Researcher: The target is a bacterial fructosamine kinase. Its site combines several loops, some rich in glycine, with aromatic side chains from nearby helices.

Target sequence: MRTSLGAIAEHIAATTGQPFTLEQQRSVGGGCINQGYCLAGSGQRYFVKLNRPNQTAMFAAEALALQQMDATQTIRVPRPICWGETESNSYIVLEWIDLGGGSGDAWQAMGRHLAALHRQGTAEKFGWDRPNTIGSTPQMNDWQSDWAEFWAEQRLGYQLRLARRKGGDFPEPQRIIDGVHRILRDHRPQPSLVHGDLWSGNAAVTAQGEPIIFDPAAYYGDREVDIAMTELFGGFPGRFYQGYNEAWPLDSGYGDRRDLYNLYHVLNHFNLFGGGYGNQAKRIIQQLF

Starting minibinder, 63 residues in three helices: MTEEEEKRFQIFLKHLYSIALYWYKSNGGTEEEFNKLFKAAYPEIRESWFSKISIFDVLKKII

Co-folded model of the target and the binder:
């Protein structure tokens, strides 16, 4: 770790073209999956995430996602500075963001900015340029033209196969896949760049009052998957939904699709954490299929 | 606060606990150590949720 931070400081200087002498390093908590540090020196601060050496592809995918989201100029994300690996660690370096308290106006702006991201970030198909991760679980992103097929096979089918291998008592994946096609048969969304992991722990307001989101599991999908996830773990403030709907209203069918989209995350939580998430997934499956 | 808001908070709290504990143990910590940290952070977690401010700084204190 000490060796890693020195090498990372050198990489920052090389990438930015400016001197960076590491003067101070402090742990800023582990977050959900990674160790986080503030590196300070030469009047600059950076946020660094570390993981085991075999996780470099995860950080490369995060960097690409943040770059794509930043390029839309819609909602703020931390800009990646550099990423790579040392003998001891894989890492990503992000700009340091000072966070502040939120307000109703800031949450409403966040809703508008997310709607703008979904509108501006487009592709011809559903998917992404490479696999990434949702938590520590692989997320497959093969390009497909049909949303129901993409959701059934690459989202729910993938998680169900993994859950059954871990001993979960779930229906055969083909039955769920067929059910997804039935539920989504009349729904043809446009591909939108989604955050992919949008719960309240991955959204904040800067010290300047600006909405910001981070830690994406990004891909081009139905914009509704982001809104569904904001509701799954306690919800976002009401002003957020007001702002989103002012900018790009959800249609009346969203309520019928919300649990289908959130089943992916409940299954992922079973696969990562076990316990009561399995029963939660079964209840959703019983209600939907 | 309403009964519905409290229910939503408890759903959020369970999710936060699961994720934070998983990470803490993956980095060599014990559940017993984590539970002490989480219990100590609880008042701030609750205040941040019901005040509708970001919980990011509070999350950092758990780990």
């Amino acid at each position: 770790m000490r060796t890693s931070l020195g090498a990372i400081a050198e990489h920052i200087a090389a990438t930015t073209g400016q001197p960076f002498t590491l003067e101070q390093q402090r742990s800023v908590g582990g977050g959900c999956i990674n160790q986080g540090y503030c590196l300070a020196g030469s009047g600059q601060r950076y946020f660094v995430k570390l993981n085991r050496p075999n996780q470099t592809a995860m950080f490369a995918a995060e960097a690409l996602a943040l770059q794509q989201m930043d390029a839309t100029q819609t909602i703020r994300v931390p800009r990646p500075i550099c990423w790579g690996e040392t003998e001891s660690n894989s890492y990503i370096v992000l700009e340091w963001i000072d966070l502040g308290g939120g307000s109703g106006d800031a949450w409403q702006a966040m809703g508008r900015h997310l709607a703008a991201l979904h509108r501006q970030g487009t592709a011809e198909k559903f998917g992404w340029d490479r696999p990434n991760t949702i938590g520590s679980t692989p997320q497959m992103n093969d390009w497909q033209s049909d949303w129901a097929e993409f959701w059934a096979e690459q989202r729910l089918g993938y998680q169900l196969r993994l859950a059954r291998r871990k001993g979960g008592d779930f229906p055969e994946p083909q039955r769920i896949i067929d059910g997804v096609h039935r539920i989504l048969r009349d729904h043809r969304p446009q591909p939108s760049l989604v955050h992919g992991d949008l719960w309240s722990g991955n959204a904040a307001v800067t010290a300047q009052g600006e909405p910001i989101i981070f830690d994406p599991a990004a891909y081009y999908g139905d914009r509704e998957v982001d809104i569904a996830m904001t509701e799954l773990f306690g919800g976002f403030p009401g002003r957020f939904y007001q702002g989103y709907n002012e900018a790009w209203p959800l249609d009346s069918g969203y309520g019928d699709r919300r649990d289908l989209y959130n089943l992916y995350h409940v299954l992922n939580h079973f696969n990562l954490f076990g316990g009561g998430y399995g029963n939660q997934a079964k209840r959703i499956i019983q209600q939907l299929f | 606060m309403t009964e519905e808001e409290e229910k939503r908070f408890q759903i959020f709290l369970k999710h936060l606990y699961s994720i934070a504990l998983y990470w803490y143990k993956s980095n060599g910590g014990t559940e017993e150590e984590f539970n002490k940290l989480f219990k100590a952070a609880y008042p701030e977690i609750r205040e941040s949720w019901f005040s509708k401010i970001s919980i990011f700084d509070v999350l950092k204190k758990i780990i």

How do they fit together?

Modeller: Every structure and outcome here comes from a structural model, so each is plausible but untested by experiment. Binder helix 1 lies against target Trp199, Phe233, His269 and Phe273, while helix 3 meets target Val28, Leu99 and Phe214. Each variant is compared with the parent, the best design so far.

Researcher: What happens with S54R, in the loop before helix 3, together with F56Y in that helix?

Modeller: The pair is predicted to be neutral, so the parent stays. Binder position 54 trades target Ala204 for Leu99, while position 56 keeps Leu99 but loses Phe214. Elsewhere, binder Arg8 and Lys52 lose hydrogen bonds as Phe12 and Lys52 gain packing, changes that may offset one another.

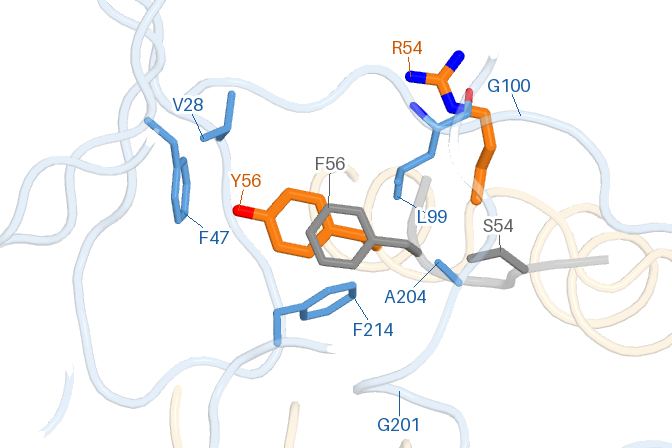
S54R and F56Y near target Leu99, Ala204 and Phe214, with old side chains gray, new ones orange and target residues blue. Only one of the repeated predictions is pictured each time, with dashes for its possible hydrogen bonds; the discussion ignores those that don't recur across predictions.

Researcher: And L59A, in helix 3?

Modeller: Predicted affinity decreases sharply. Binder Leu59 has no steady target contact, yet with alanine the binder cannot be placed reliably. The contacts don't explain this; leucine may support the binder's own fold.

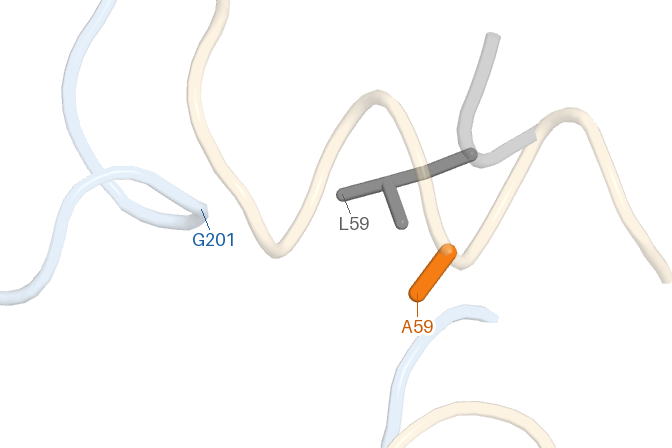
L59A overlaid on the parent's pose, near target Gly201.

Researcher: What about L59F combined with S54D?

Modeller: That is predicted to impair binding. In the parent, binder Ser54 rests against target Ala204, but the variant's placement is uncertain. Either the added negative charge or the bulkier ring could be responsible.

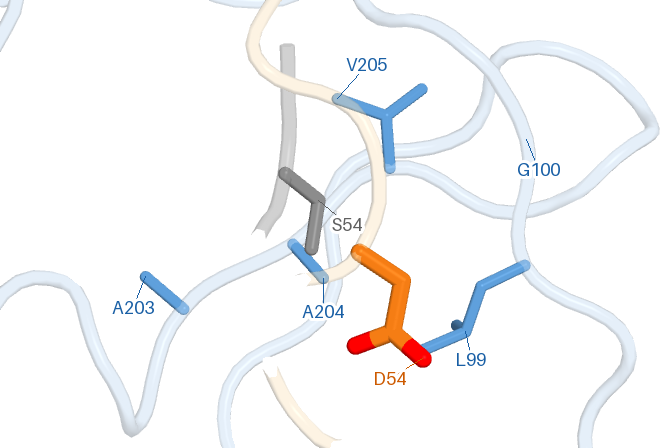
S54D beside target Leu99, Gly100 and Ala204.

Researcher: How does W23K, late in helix 1, fare?

Modeller: It is predicted to be beneficial and becomes the parent. Binder Trp23 lies along target Gly31 through Gln35, whereas Lys23 finds no consistent partner here. Binder Arg8 also loses its hydrogen bonds to the target backbone, so contacts alone don't account for the gain. Perhaps a flexible polar side chain suits this loop better than a bulky indole.

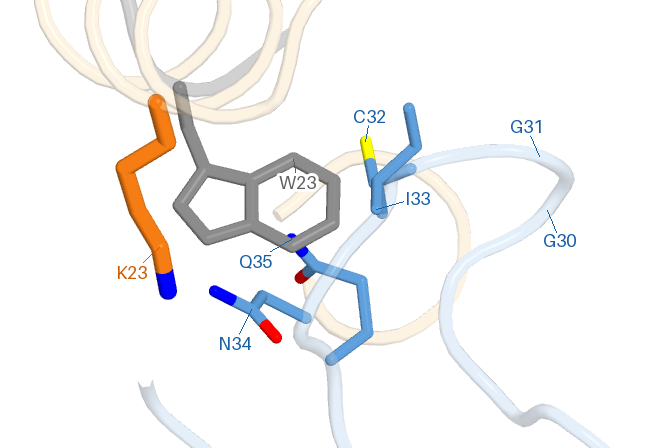
W23K alongside target Gly30 through Gln35.

Researcher: With Lys23 in place, what does I62M in helix 3 do?

Modeller: Predicted affinity is essentially unchanged, and the replacement is not kept. Binder Ile62 only grazes target Gly29. Met62 settles against target Cys32, as does binder Phe34, but this extra packing brings no evident advantage.

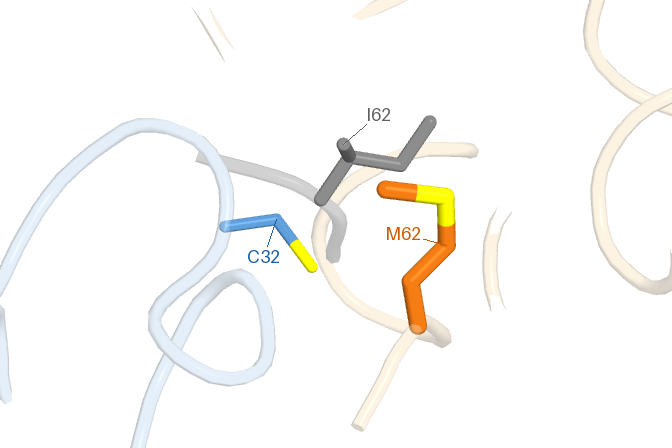
I62M near target Cys32, with the parent overlaid on the variant's pose.

Researcher: Suppose R8Y, in helix 1, comes with L59Q?

Modeller: The combination is predicted to be strongly deleterious. Binder Arg8 normally meets target Gly234, and Leu59 skims target Gly201; the variant has no dependable binding arrangement. Losing a hydrophobic side chain at 59 would fit the alanine result, but the tyrosine may contribute too.

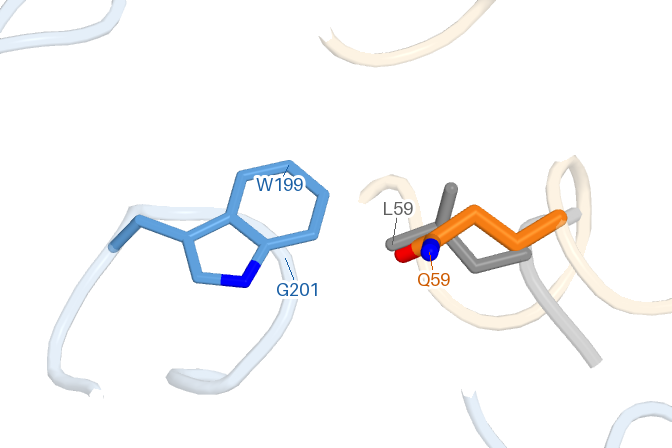
L59Q near target Trp199 and Gly201.

Researcher: What of I11H in helix 1 with W49L in helix 2?

Modeller: They are predicted to impair binding severely. Binder Ile11 sits against target Phe233, and binder Trp49 covers target Gly234. With one more polar and the other smaller, the complex becomes uncertain. Both could weaken the packing on this loop, but their effects cannot be separated.

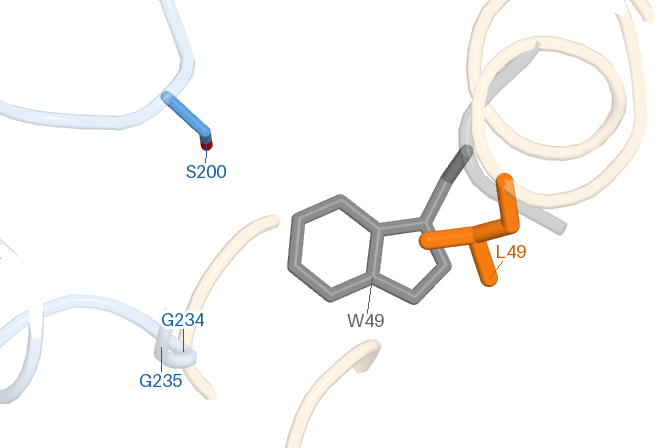
W49L overlaid on the parent's pose, near target Ser200, Gly234 and Gly235.

Researcher: Back at binder position 23, how does K23Q compare?

Modeller: It is predicted to be neutral, so lysine stays. Glutamine touches target Cys32 and Ile33, where lysine has no lasting contact. Their similar showing suggests that the earlier gain owes more to removing tryptophan than to adding a positive charge.

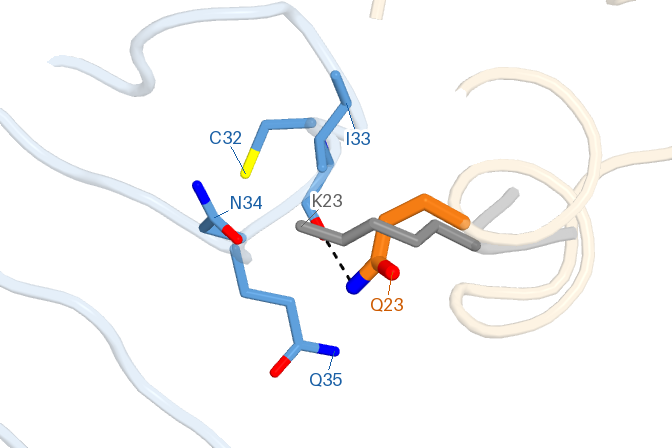
K23Q beside target Cys32 through Gln35.

Researcher: And S54N alone?

Modeller: Predicted affinity holds level, and serine remains. In this parent, binder Ser54 brushes target Leu99 and Gly100. Asparagine leans on Leu99 and hydrogen-bonds to the Gly100 backbone, though that bond may merely replace one with water.

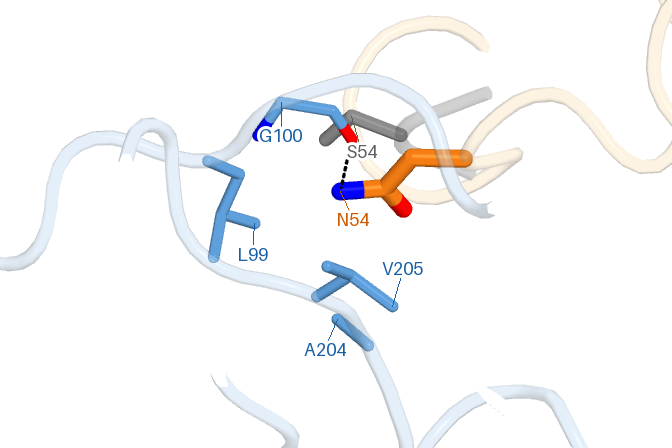
S54N near target Leu99, Gly100 and Ala204.

Researcher: What does F12W do in helix 1?

Modeller: It is predicted to make little difference and is not carried forward. Either ring lies against target Trp199, and tryptophan turns packing with target Ser200 into a hydrogen bond. The binder shifts, and its Ser18 gains contact with target Tyr277. This position appears to accept either aromatic.

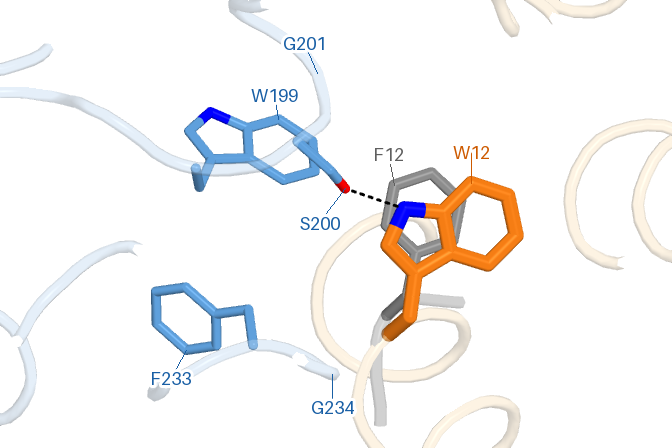
F12W beside target Trp199, Ser200 and Phe233.

Researcher: How about H15W in helix 1, with I63Y at the binder's C-terminus?

Modeller: Predicted affinity decreases greatly. Binder His15 nestles among target Trp199, Phe233 and His269, hydrogen-bonding to the last, while binder Ile63 hardly reaches target Cys32. The variant cannot be positioned with confidence. Tryptophan may overcrowd the histidine's niche, although it is not tested alone.

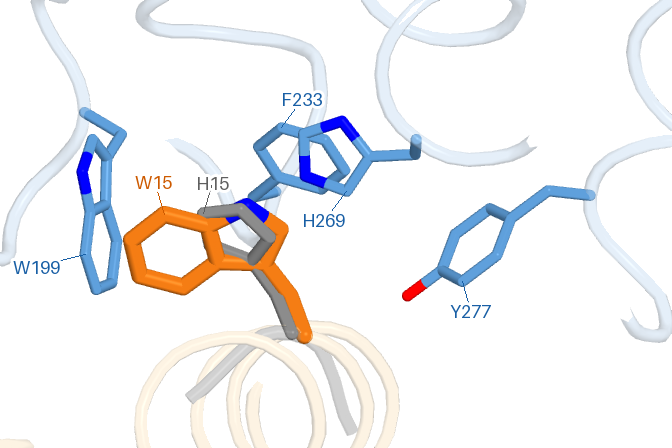
H15W overlaid on the parent's pose, among target Trp199, Phe233 and His269.

Researcher: And R8L together with K60W in helix 3?

Modeller: This variant is predicted to be deleterious. Binder Leu8 retains only a trace of arginine's contact with target Gly234. Binder Trp60 keeps lysine's contact with target Val28 and adds Phe47. The shorter reach at 8 may be the cost, but the larger ring could also be unfavorable despite touching more.

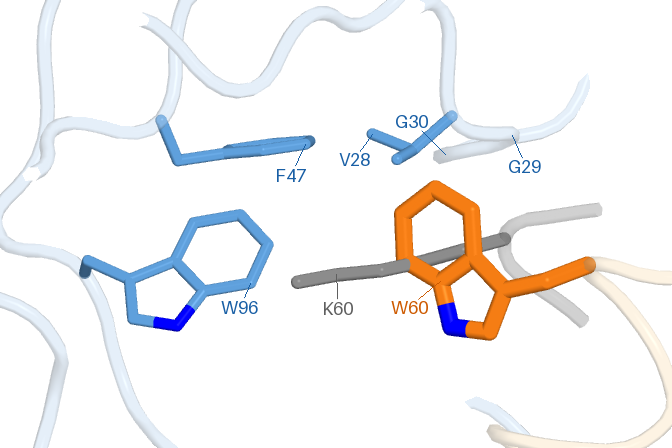
K60W near target Val28, Gly29 and Phe47.

Researcher: What about I11Y by itself?

Modeller: It is predicted to impair binding. Binder Ile11 fits against target Phe233, whereas tyrosine leaves the binding geometry unresolved. The space probably favors a compact aliphatic side chain over a ring with a polar group, which would also fit the earlier variant containing I11H.

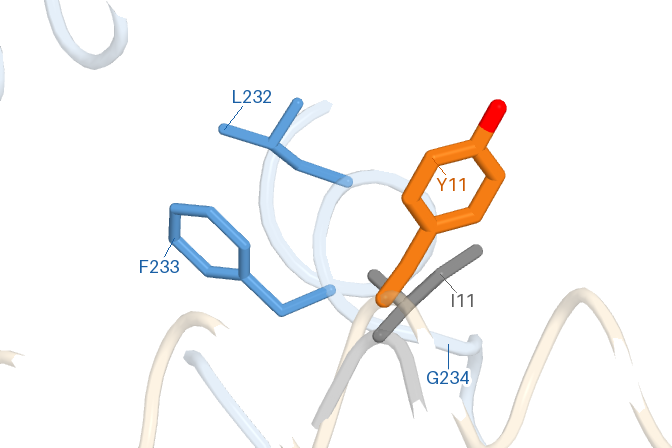
I11Y beside target Leu232, Phe233 and Gly234.

Researcher: What follows from H15L with K52E, in the loop after helix 2?

Modeller: A large decrease in predicted affinity, with no reliable placement. Leucine cannot reproduce the hydrogen bond from binder His15 to target His269. Glutamate reverses the charge where binder Lys52 lightly touches target Gly102 and Trp107. Both variants lacking His15 fare badly, which implicates it without proving the case.

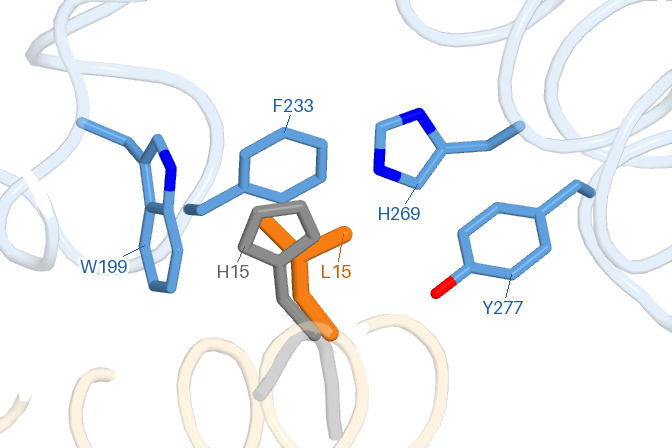
H15L overlaid on the parent's pose, among target Trp199, Phe233 and His269.

Researcher: And R8H with L16M, both in helix 1?

Modeller: Together they are predicted to be highly deleterious. In the parent, binder Arg8 contacts target Gly234 and binder Leu16 just reaches target Trp199; the variant's position is doubtful. Such modest contacts don't explain so large a loss, and disturbed packing within the binder is one possibility.

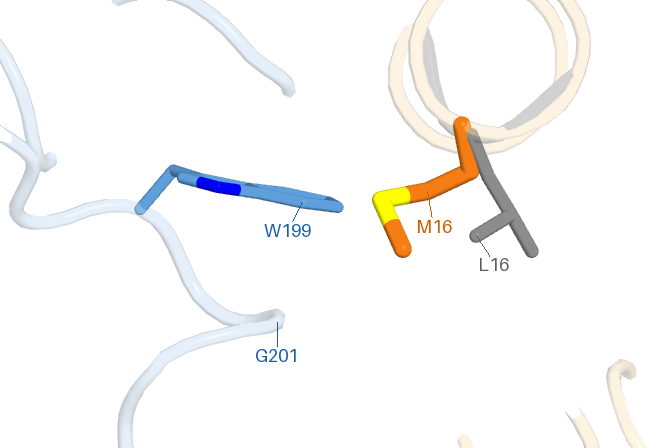
L16M overlaid on the parent's pose, near target Trp199 and Gly201.

Researcher: What does F56R do in helix 3?

Modeller: Predicted affinity increases greatly, making this the new parent. Binder Arg56 preserves phenylalanine's packing against target Leu99 and Phe214. It adds hydrogen bonds to target Asn202 and the Gly201 backbone, plus a salt bridge to Asp215. Binder Ser18 and Tyr22 also gain packing with target Tyr277 and Cys32, respectively. Arginine seems to suit a mixed pocket: its hydrocarbon stem covers the nonpolar wall, while its charged tip serves polar partners that neither phenylalanine nor tyrosine engages.

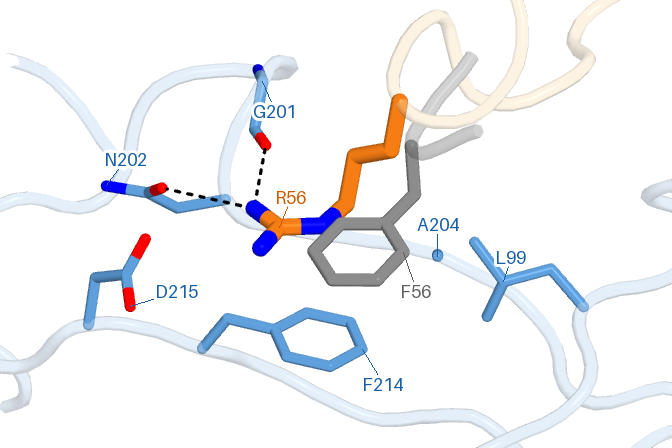
F56R among target Leu99, Gly201, Asn202, Phe214 and Asp215.

Researcher: On that parent, what about S18D in helix 1 with K52H in the loop?

Modeller: The pair is predicted to improve binding, and both are kept. Like serine, binder Asp18 lies against target Phe273 and Tyr277 and hydrogen-bonds to the latter. Binder His52 retains its backbone hydrogen bond to target Trp107 and its contact with target Pro237, and now also packs against Trp107. Binder Ile19 loses contact with target Cys32. The added ring packing or a stronger hydrogen bond from the carboxylate could explain the gain, but neither replacement is isolated.

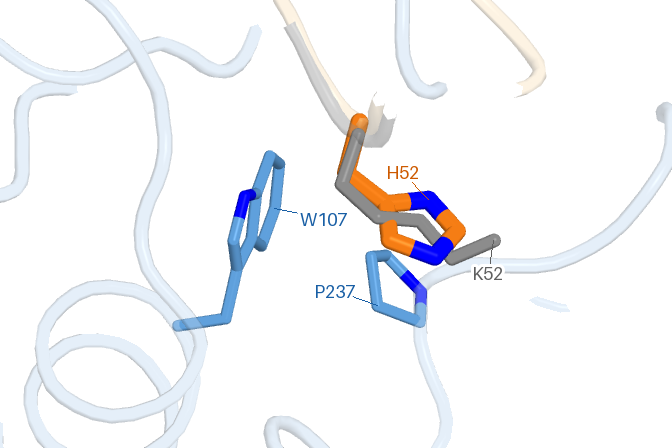
K52H beside target Trp107 and Pro237.

Researcher: Which design ranks highest overall?

Modeller: The one carrying W23K, F56R, S18D and K52H. Its predicted binding is far better than the starting design's, and its interface is modelled with confidence. In this complex, binder Lys23 also touches target Gly31 and Cys32 and hydrogen-bonds to the Gly31 backbone.

Final sequence: MTEEEEKRFQIFLKHLYDIALYKYKSNGGTEEEFNKLFKAAYPEIRESWFSHISIRDVLKKII

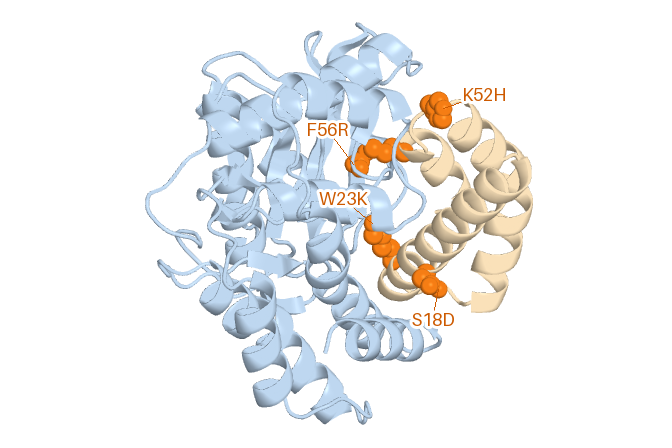
The whole final complex, with the target pale blue, the binder pale orange and side chains that differ from the start as orange spheres.

Researcher: So what does this target want from a binder?

Modeller: The predictions most clearly favor arginine at binder position 56, spanning target Leu99 and Phe214 to reach Asp215. Along helix 1, they favor compact, hydrophobic Ile11 against target Phe233, an aromatic at 12 against target Trp199, and probably His15 for its hydrogen bond to target His269. Binder Ile19 and Tyr22 complete that face, though neither is varied. Position 23 does better with a flexible polar residue than with tryptophan, and binder Asp18 and His52 are favored as a pair, facing target Tyr277 and Trp107.

The predictions argue against tyrosine at binder position 11 and against trimming Leu59 to alanine, however little it touches the target. Binder Arg8, Leu16 and Trp49 are safer retained, though that evidence comes only from paired replacements. Extra contacts at binder positions 12, 54 and 62 bring no clear predicted benefit, so matching the local chemistry appears to matter more than simply touching more of the target.